The target is a YdaS family helix-turn-helix protein from Sphingomonas, and the sequence used here may be just one domain of it.

Target sequence: MDERHLLTALAAFDRALQIAGSQSALARICGCTPGAIYQPRKQGKPLSARFVLKVEAATGVSRHDLRPDFYPRAVEETLHDASVSEKTISVACNQAPLLPKAPADD

The binder is an 80-residue minibinder, which starts as: SALDDVERAADALAEALREPGVPERRLYREKARLIRAILRAARALGRTSPEFIQRLLEFVVRYVRRKYGARLAKRLEDFL

The predicted pose of the binder on its target:
């Protein structure tokens, strides 16, 4: 396991807590009990993946820092030659709508 | 298929979480495999937006809930 990713994630979690002001404030942002924030912090674990986008939206702390394993920077760049994110929209329009159970497969 | 690999990795993590006395290192190994399967599926489906990654996470949790029950799905969701 990449310890650099873990250290990045723990530091990002700390920054998000500081910006939110308290564990209770961050829990309200996430829609969870304070225990869901407190327990991972006490155990040295990163923010749970299910909260990452909510925390990014509320605090500005990047998803790539909060969970580098789920949101590696290279994944977005590798898919489309990093210089052109607008072409992603064109490709996405040609894809079947995302359904939780059965997206198109190759 | 890409989703078959995600389901297979979800099964492996769910079954590991269910086993009494499973080594913690094995749990992290199966978690890493599932995350990699999710990212591979996103690439294979041509969608790597953060919203789509979140939808794949939700798909996994619902799959585990249906197959293994709500308690194990909650444990898996919390572990991710």
């Amino acid at each position: 396991m990449d310890e650099r990713h873990l250290l990045t994630a723990l530091a990002a979690f700390d920054r998000a807590l500081q910006i939110a002001g308290s564990q209770s404030a961050l829990a309200r942002i996430c829609g969870c009990t304070p225990g869901a924030i407190y327990q991972p912090r006490k155990q040295g674990k990163p923010l749970s993946a299910r909260f990452v986008l909510k925390v990014e939206a509320a605090t500005g702390v990047s998803r790539h820092d909060l969970r580098p394993d789920f949101y590696p920077r290279a994944v977005e760049e590798t898919l489309h030659d990093a210089s052109v994110s607008e072409k992603t929209i064109s490709v996405a329009c040609n894809q079947a709508p995302l359904l939780p159970k059965a997206p198109a497969d190759d | 298929s890409a989703l078959d690999d995600v389901e297979r990795a979800a099964d492996a993590l769910a079954e590991a979480l269910r086993e009494p006395g499973v080594p913690e290192r094995r749990l992290y190994r199966e978690k890493a495999r599932l995350i990699r399967a999710i990212l591979r599926a996103a690439r294979a489906l041509g969608r790597t937006s953060p919203e789509f990654i979140q939808r794949l996470l939700e798909f996994v949790v619902r799959y585990v809930r249906r197959k293994y029950g709500a308690r194990l799905a909650k444990r898996l969701e919390d572990f991710l």

The site on the target combines helical residues, including A49, R50, L53 and R63, with a loop carrying R67, D69, F70, Y71 and P72. The binder faces it with its second, third and fourth helices and its C-terminal end. All structures and outcomes here are computer predictions, and none comes from an experiment. Each design makes one replacement in the parent sequence, meaning the best found so far, and is compared with that parent.

Binder L39, in helix 2, rests against target P72. What does L39H do to the interface?

Result: Computed binding stays about level, and the parent sequence is kept. In a shifted pose, the histidine still meets target P72, adds contact with F70 and forms a hydrogen bond to the F70 backbone. The cost of partly burying a polar ring may cancel these gains.

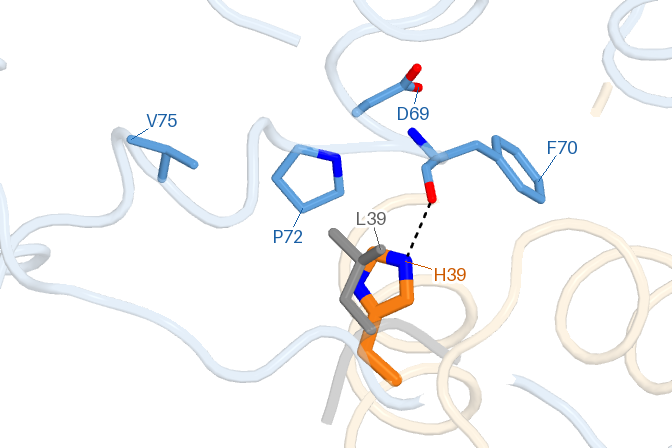
Binder L39H near target D69, F70, P72 and V75, with the old side chain gray, the new one orange and target residues blue. Only one of the repeated predictions is pictured each time, with dashes for its possible hydrogen bonds; a bond that most other predictions lack is treated as absent in the text.

Binder I35, also in helix 2, lies against target D69 and F70. How does the design fare with I35W?

Result: Computed binding goes down sharply, and no reliable complex is predicted. Tryptophan is far bulkier than isoleucine and probably cannot fit so close to the target loop.

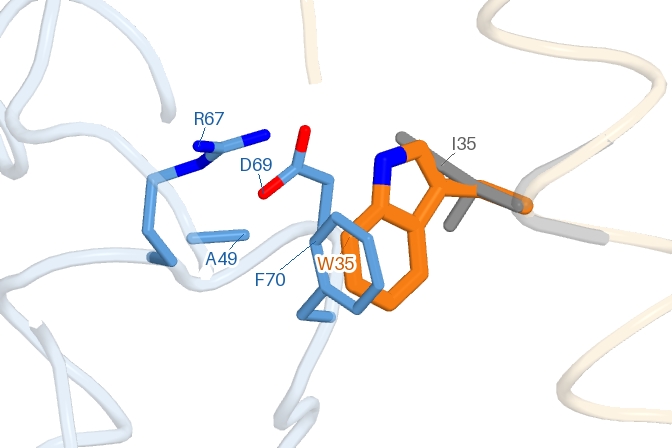
Binder I35W, overlaid on the parent's pose, with target A49, R67, D69 and F70.

In helix 4, binder E77 leans on target R50 and forms a salt bridge with it. What follows from E77R?

Result: There is a large drop in computed binding, and the binder's placement becomes uncertain. The replacement removes an attraction and puts a positive charge by target R50, which already has binder K74 nearby. Repulsion is the likely cause.

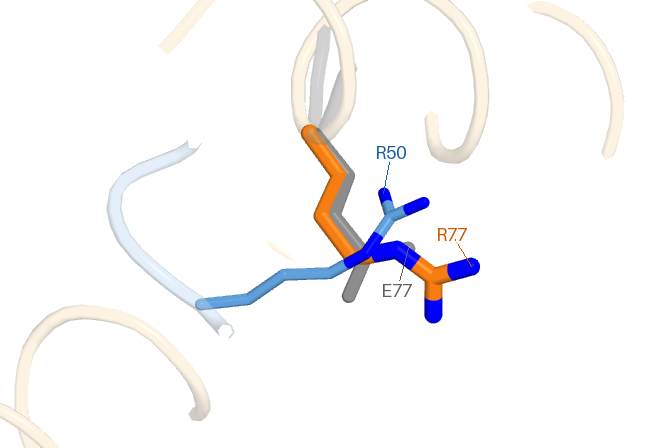
Binder E77R, overlaid on the parent's pose, with target R50.

Binder P50, in helix 3, nestles against target L53, R63 and Y71. What is the effect of P50S?

Result: Computed binding falls a long way, leaving no trustworthy pose. Serine is small and polar, so it plausibly offers neither the nonpolar surface of the proline ring nor its hold on the local backbone shape.

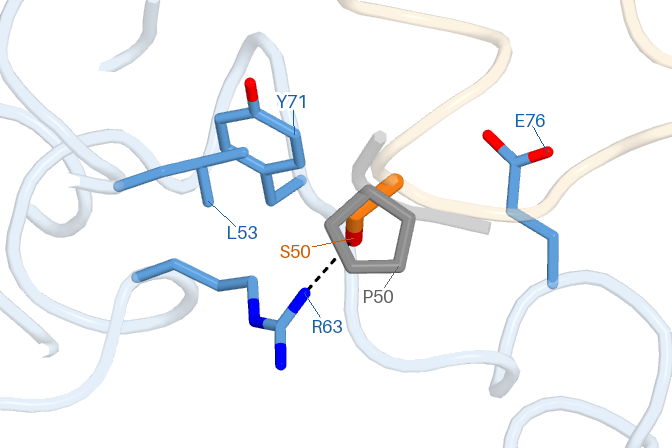
Binder P50S with target L53, R63, Y71 and E76.

Further along helix 3, binder L57 contacts target A49 and R50. What happens with L57N?

Result: The complex can no longer be modelled with confidence, and computed binding goes far down. Asparagine is close to leucine in size, but its amide needs hydrogen-bond partners. The methyl group of target A49 and the carbon stem of R50 probably suit a hydrocarbon neighbor much better.

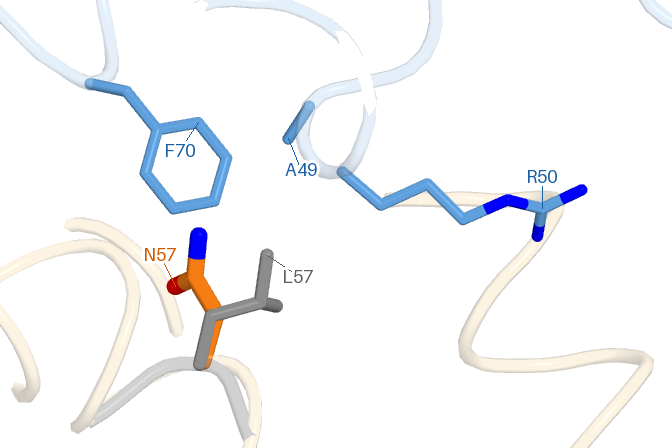
Binder L57N, overlaid on the parent's pose, with target A49, R50 and F70.

The parent sequence still has binder I35 against target D69 and F70. What does I35L do there?

Result: Computed binding goes down steeply, with no dependable pose. Leucine has the same atoms as isoleucine but branches one carbon further from the backbone. Together with the tryptophan design, this suggests that the position needs a particular shape, and that being hydrophobic is not enough.

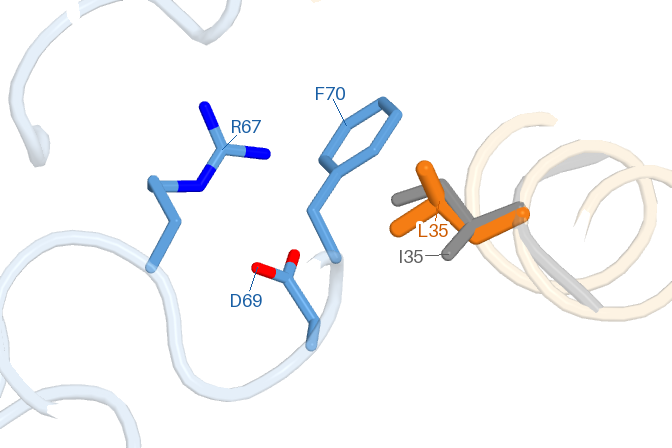
Binder I35L, overlaid on the parent's pose, with target R67, D69 and F70.

Binder L80, the C-terminal residue, makes a hydrogen bond from its backbone to target R67. How does L80Y change matters?

Result: The loss in computed binding is large, and no convincing arrangement emerges. Tyrosine has the same backbone atoms, so that bond alone does not explain the outcome. Its rigid, hydroxyl-tipped ring may fit poorly and pull the chain end out of place.

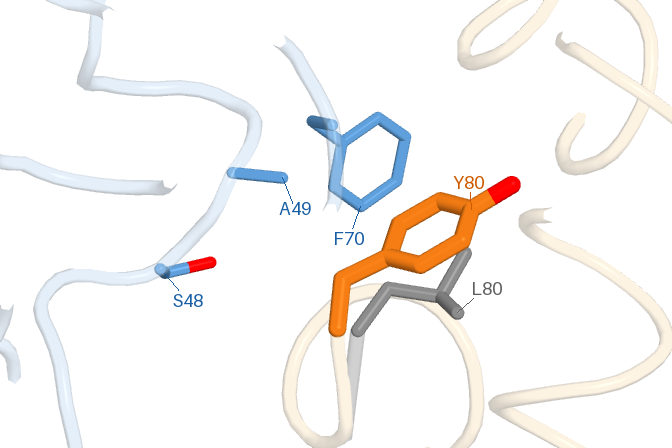
Binder L80Y, overlaid on the parent's pose, with target S48, A49 and F70.

Binder Y63, in helix 3, has no consistent contact with the target. What comes of Y63F?

Result: Computed binding goes up, and this design becomes the parent sequence. The pose moves, but the phenylalanine makes no lasting target contact either, so the contacts do not explain the gain. Removing the hydroxyl might improve the binder's own packing and thereby how it presents its helices.

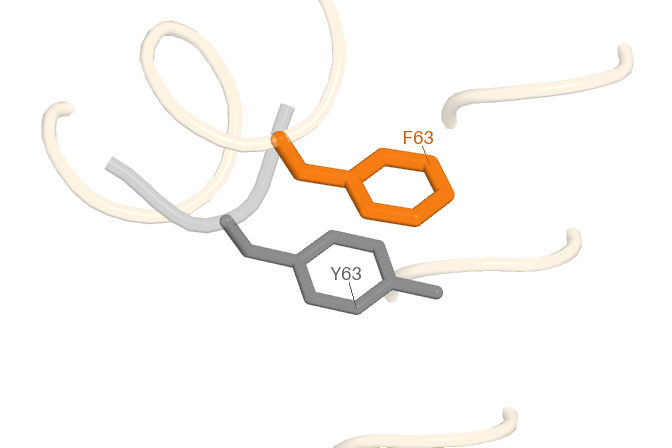
Binder Y63F, with no target residue near enough to be drawn.

Binder P50 sits against target L53, R63 and Y71 in the new parent too. What is the outcome of P50K?

Result: Down goes computed binding, by a wide margin, and the pose is left unresolved. Lysine brings a positive charge near target R63, which may hurt. Since neutral serine also fares badly, loss of the compact proline ring is the simpler shared explanation.

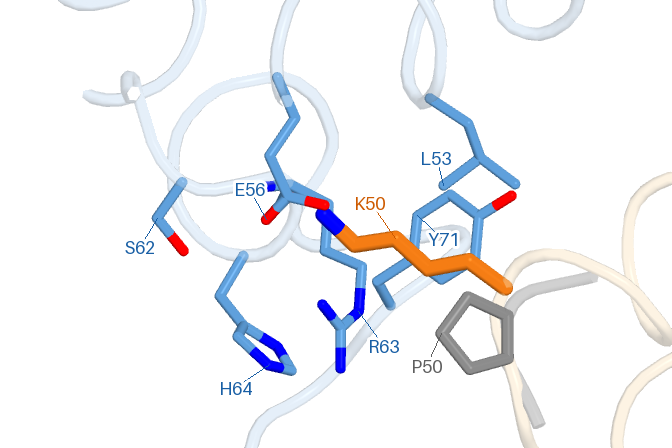
Binder P50K, overlaid on the parent's pose, with target L53, E56, S62, R63, H64 and Y71.

Binder I38, in helix 2, only grazes target F70. How does the interface respond to I38F?

Result: Computed binding goes up greatly, and the new parent sequence carries both Y63F and I38F. The phenylalanine makes full contact with target F70, and as the pose adjusts, binder I53 reaches F70 as well. The larger aromatic side chain appears to fill space that isoleucine left open, enclosing the target's ring more completely.

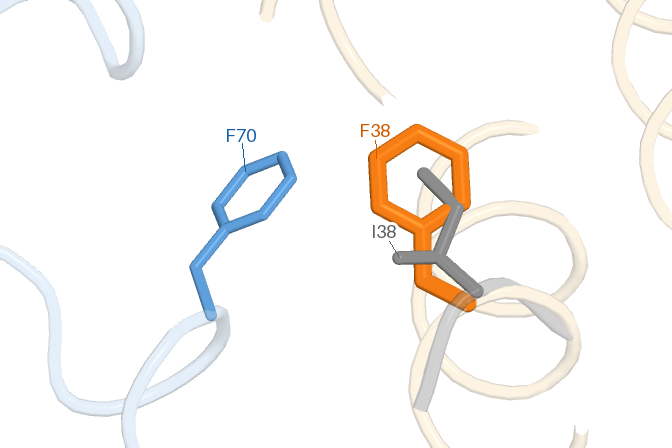
Binder I38F with target F70.

Binder D4, in helix 1, makes no regular contact with the target. What does the charge reversal D4R bring?

Result: Computed binding is essentially unchanged, so the parent stands. The pose shifts, but the arginine finds no stable partner on the target. Unlike binder position 77, this one seems too remote for its charge to matter.

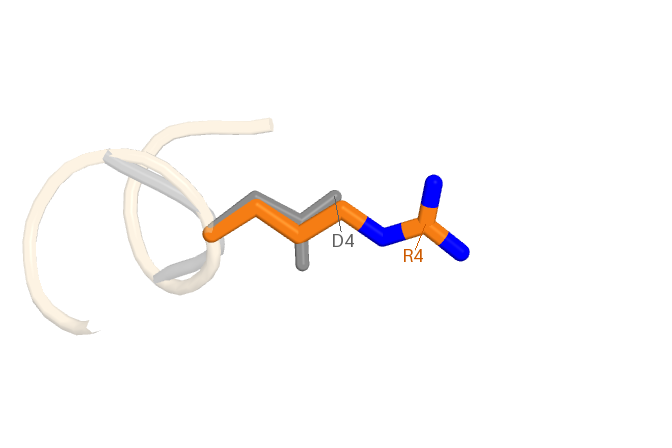
Binder D4R, with the old binder overlaid on the new pose and no target residue close enough to draw.

Binder E51, in helix 3, brushes target L53. What happens when E51Q removes its charge?

Result: Computed binding holds steady, and the replacement is not kept. Despite some movement of the binder, glutamine touches target L53 just as lightly. The two side chains have similar shapes, and the charge has no evident partner to lose.

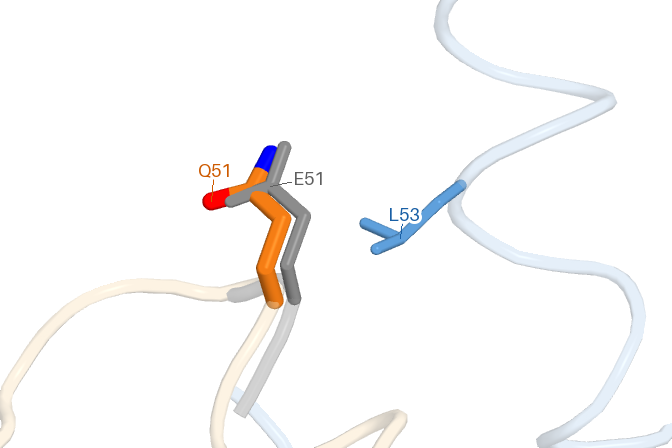
Binder E51Q with target L53.

In the current parent, binder R43 in helix 2 makes only glancing contact with the target's E77. What is the consequence of R43A?

Result: Little changes in computed binding, and the parent is retained. The pose shifts, and alanine has no persistent target contact. Although arginine and glutamate carry opposite charges, this loose pairing at the rim apparently contributes little.

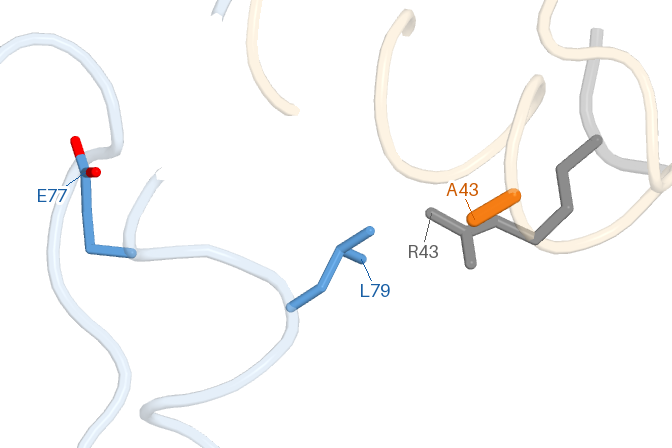
Binder R43A with target E77 and L79.

Binder Q54, in helix 3, now forms a hydrogen bond to the backbone of target R50. Where does Q54W lead?

Result: Computed binding goes down, and glutamine stays. In an altered pose, the tryptophan lies against target L53, but the hydrogen bond is gone. The nonpolar contact seemingly does not make up for the lost bond and the room the large ring requires.

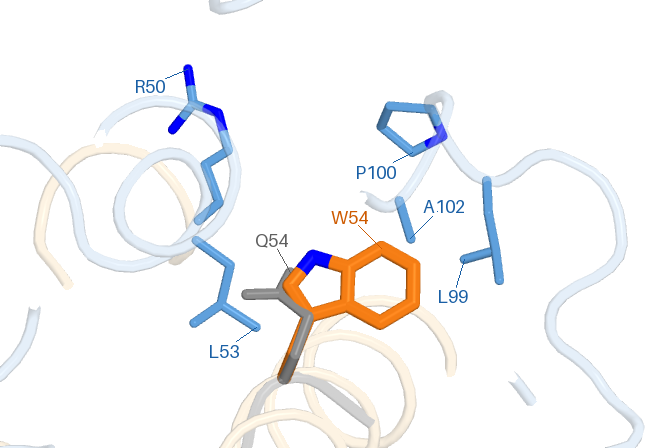
Binder Q54W, with the old binder overlaid on the new pose, and target R50, L53, L99, P100 and A102.

Binder R71, in helix 4, has no lasting contact with the target. What is the effect of R71K?

Result: Computed binding comes out about the same, leaving the parent in place. The binder moves, but lysine does not engage the target either. A swap that preserves charge outside the contact surface probably has little to disturb.

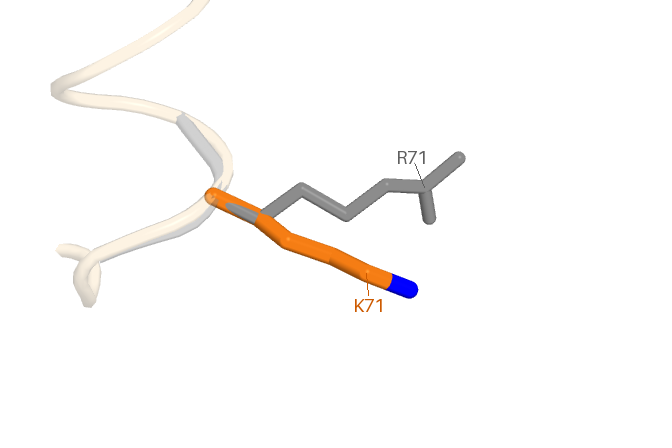
Binder R71K, with the old binder overlaid on the new pose and no target residue within drawing range.

Binder P50 continues to touch target L53, R63 and Y71. How does P50Y compare?

Result: Computed binding goes down heavily. In the shifted complex, tyrosine contacts target R63, H64 and Y71 and makes a hydrogen bond to the backbone of P72, but it loses L53. New contacts therefore do not guarantee a better prediction. With serine, lysine and tyrosine all far behind, proline's particular shape and backbone constraint seem to be what this spot needs.

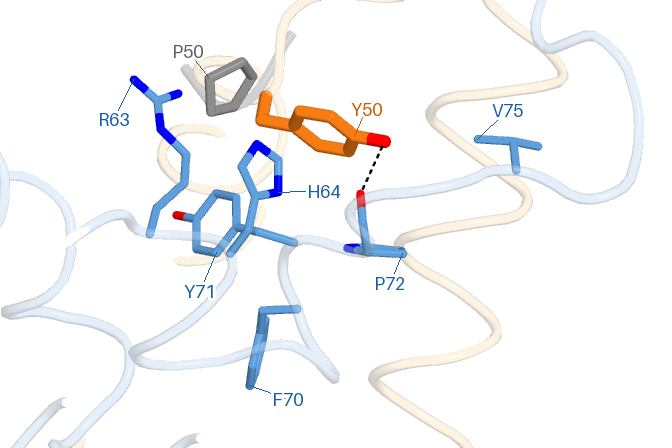
Binder P50Y, with the old binder overlaid on the new pose, and target R63, H64, F70, Y71, P72 and V75.

Binder L72, in helix 4, does not touch the target consistently. What follows from trimming it with L72A?

Result: No appreciable change appears in computed binding, and the parent is kept. The pose shifts, with alanine likewise off the contact surface. The leucine's bulk seems unnecessary for the modelled interface.

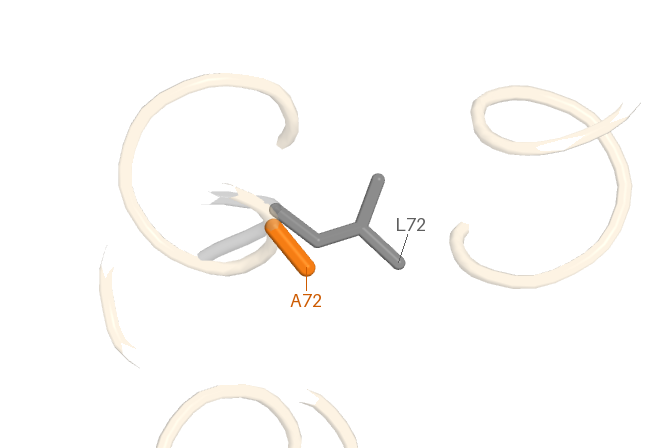
Binder L72A, with the old binder overlaid on the new pose and no target residue near enough to show.

In the current parent, binder L80 rests on target F70 while its backbone forms a hydrogen bond to target R67. What does L80M do?

Result: Computed binding is about equal, so leucine remains. Methionine preserves both interactions in a shifted pose. A flexible nonpolar chain may adapt where tyrosine's ring could not, although tyrosine was tried in an earlier parent.

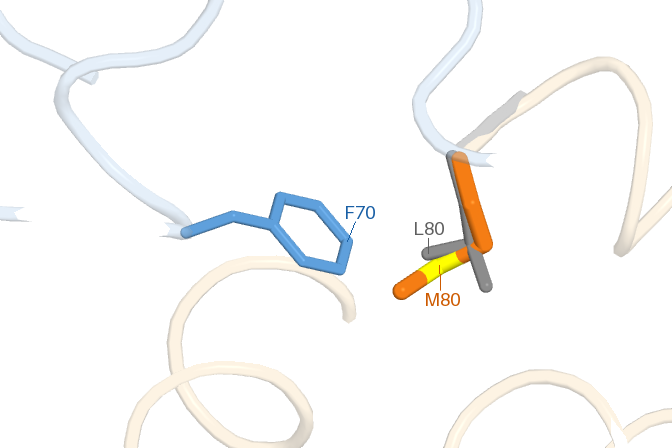
Binder L80M with target F70.

The best design overall is the starting binder with Y63F and I38F. Its computed binding is far above that of the start, and its interface is predicted with confidence.

Final sequence: SALDDVERAADALAEALREPGVPERRLYREKARLIRAFLRAARALGRTSPEFIQRLLEFVVRFVRRKYGARLAKRLEDFL

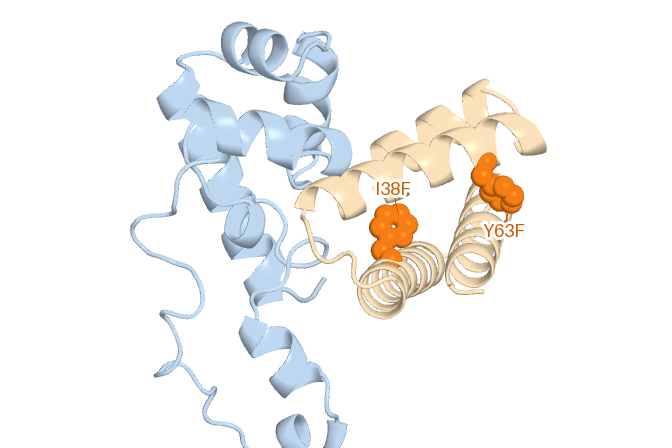
The final complex, with the target pale blue, the binder pale orange and the side chains that differ from the start shown as orange spheres.

The predictions favor a close-fitting nonpolar cluster around target F70, formed by binder I35, F38, I53, L57 and L80. Phenylalanine at binder position 38 gives the largest computed gain. Position 35 favors isoleucine over both leucine and tryptophan, position 57 favors leucine over polar asparagine, and position 80 accepts leucine or methionine, with its backbone bonded to target R67. Beside this cluster, proline at binder position 50 suits target L53, R63 and Y71 better than any alternative tried.

Around target R50, the predictions favor acidic and hydrogen-bonding partners. Binder E77 keeps contact with it, D78 provides the salt bridge in the final model, and Q54 bonds to its backbone. Away from the contact surface, phenylalanine is preferred to tyrosine at binder position 63, while positions 4, 39, 43, 51, 71 and 72 tolerate the replacements tried. The changes to avoid, by these predictions, are a positive charge at binder position 77, a polar side chain at 57, loss of the proline at 50, a different shape at 35, and tryptophan at 54 or tyrosine at 80.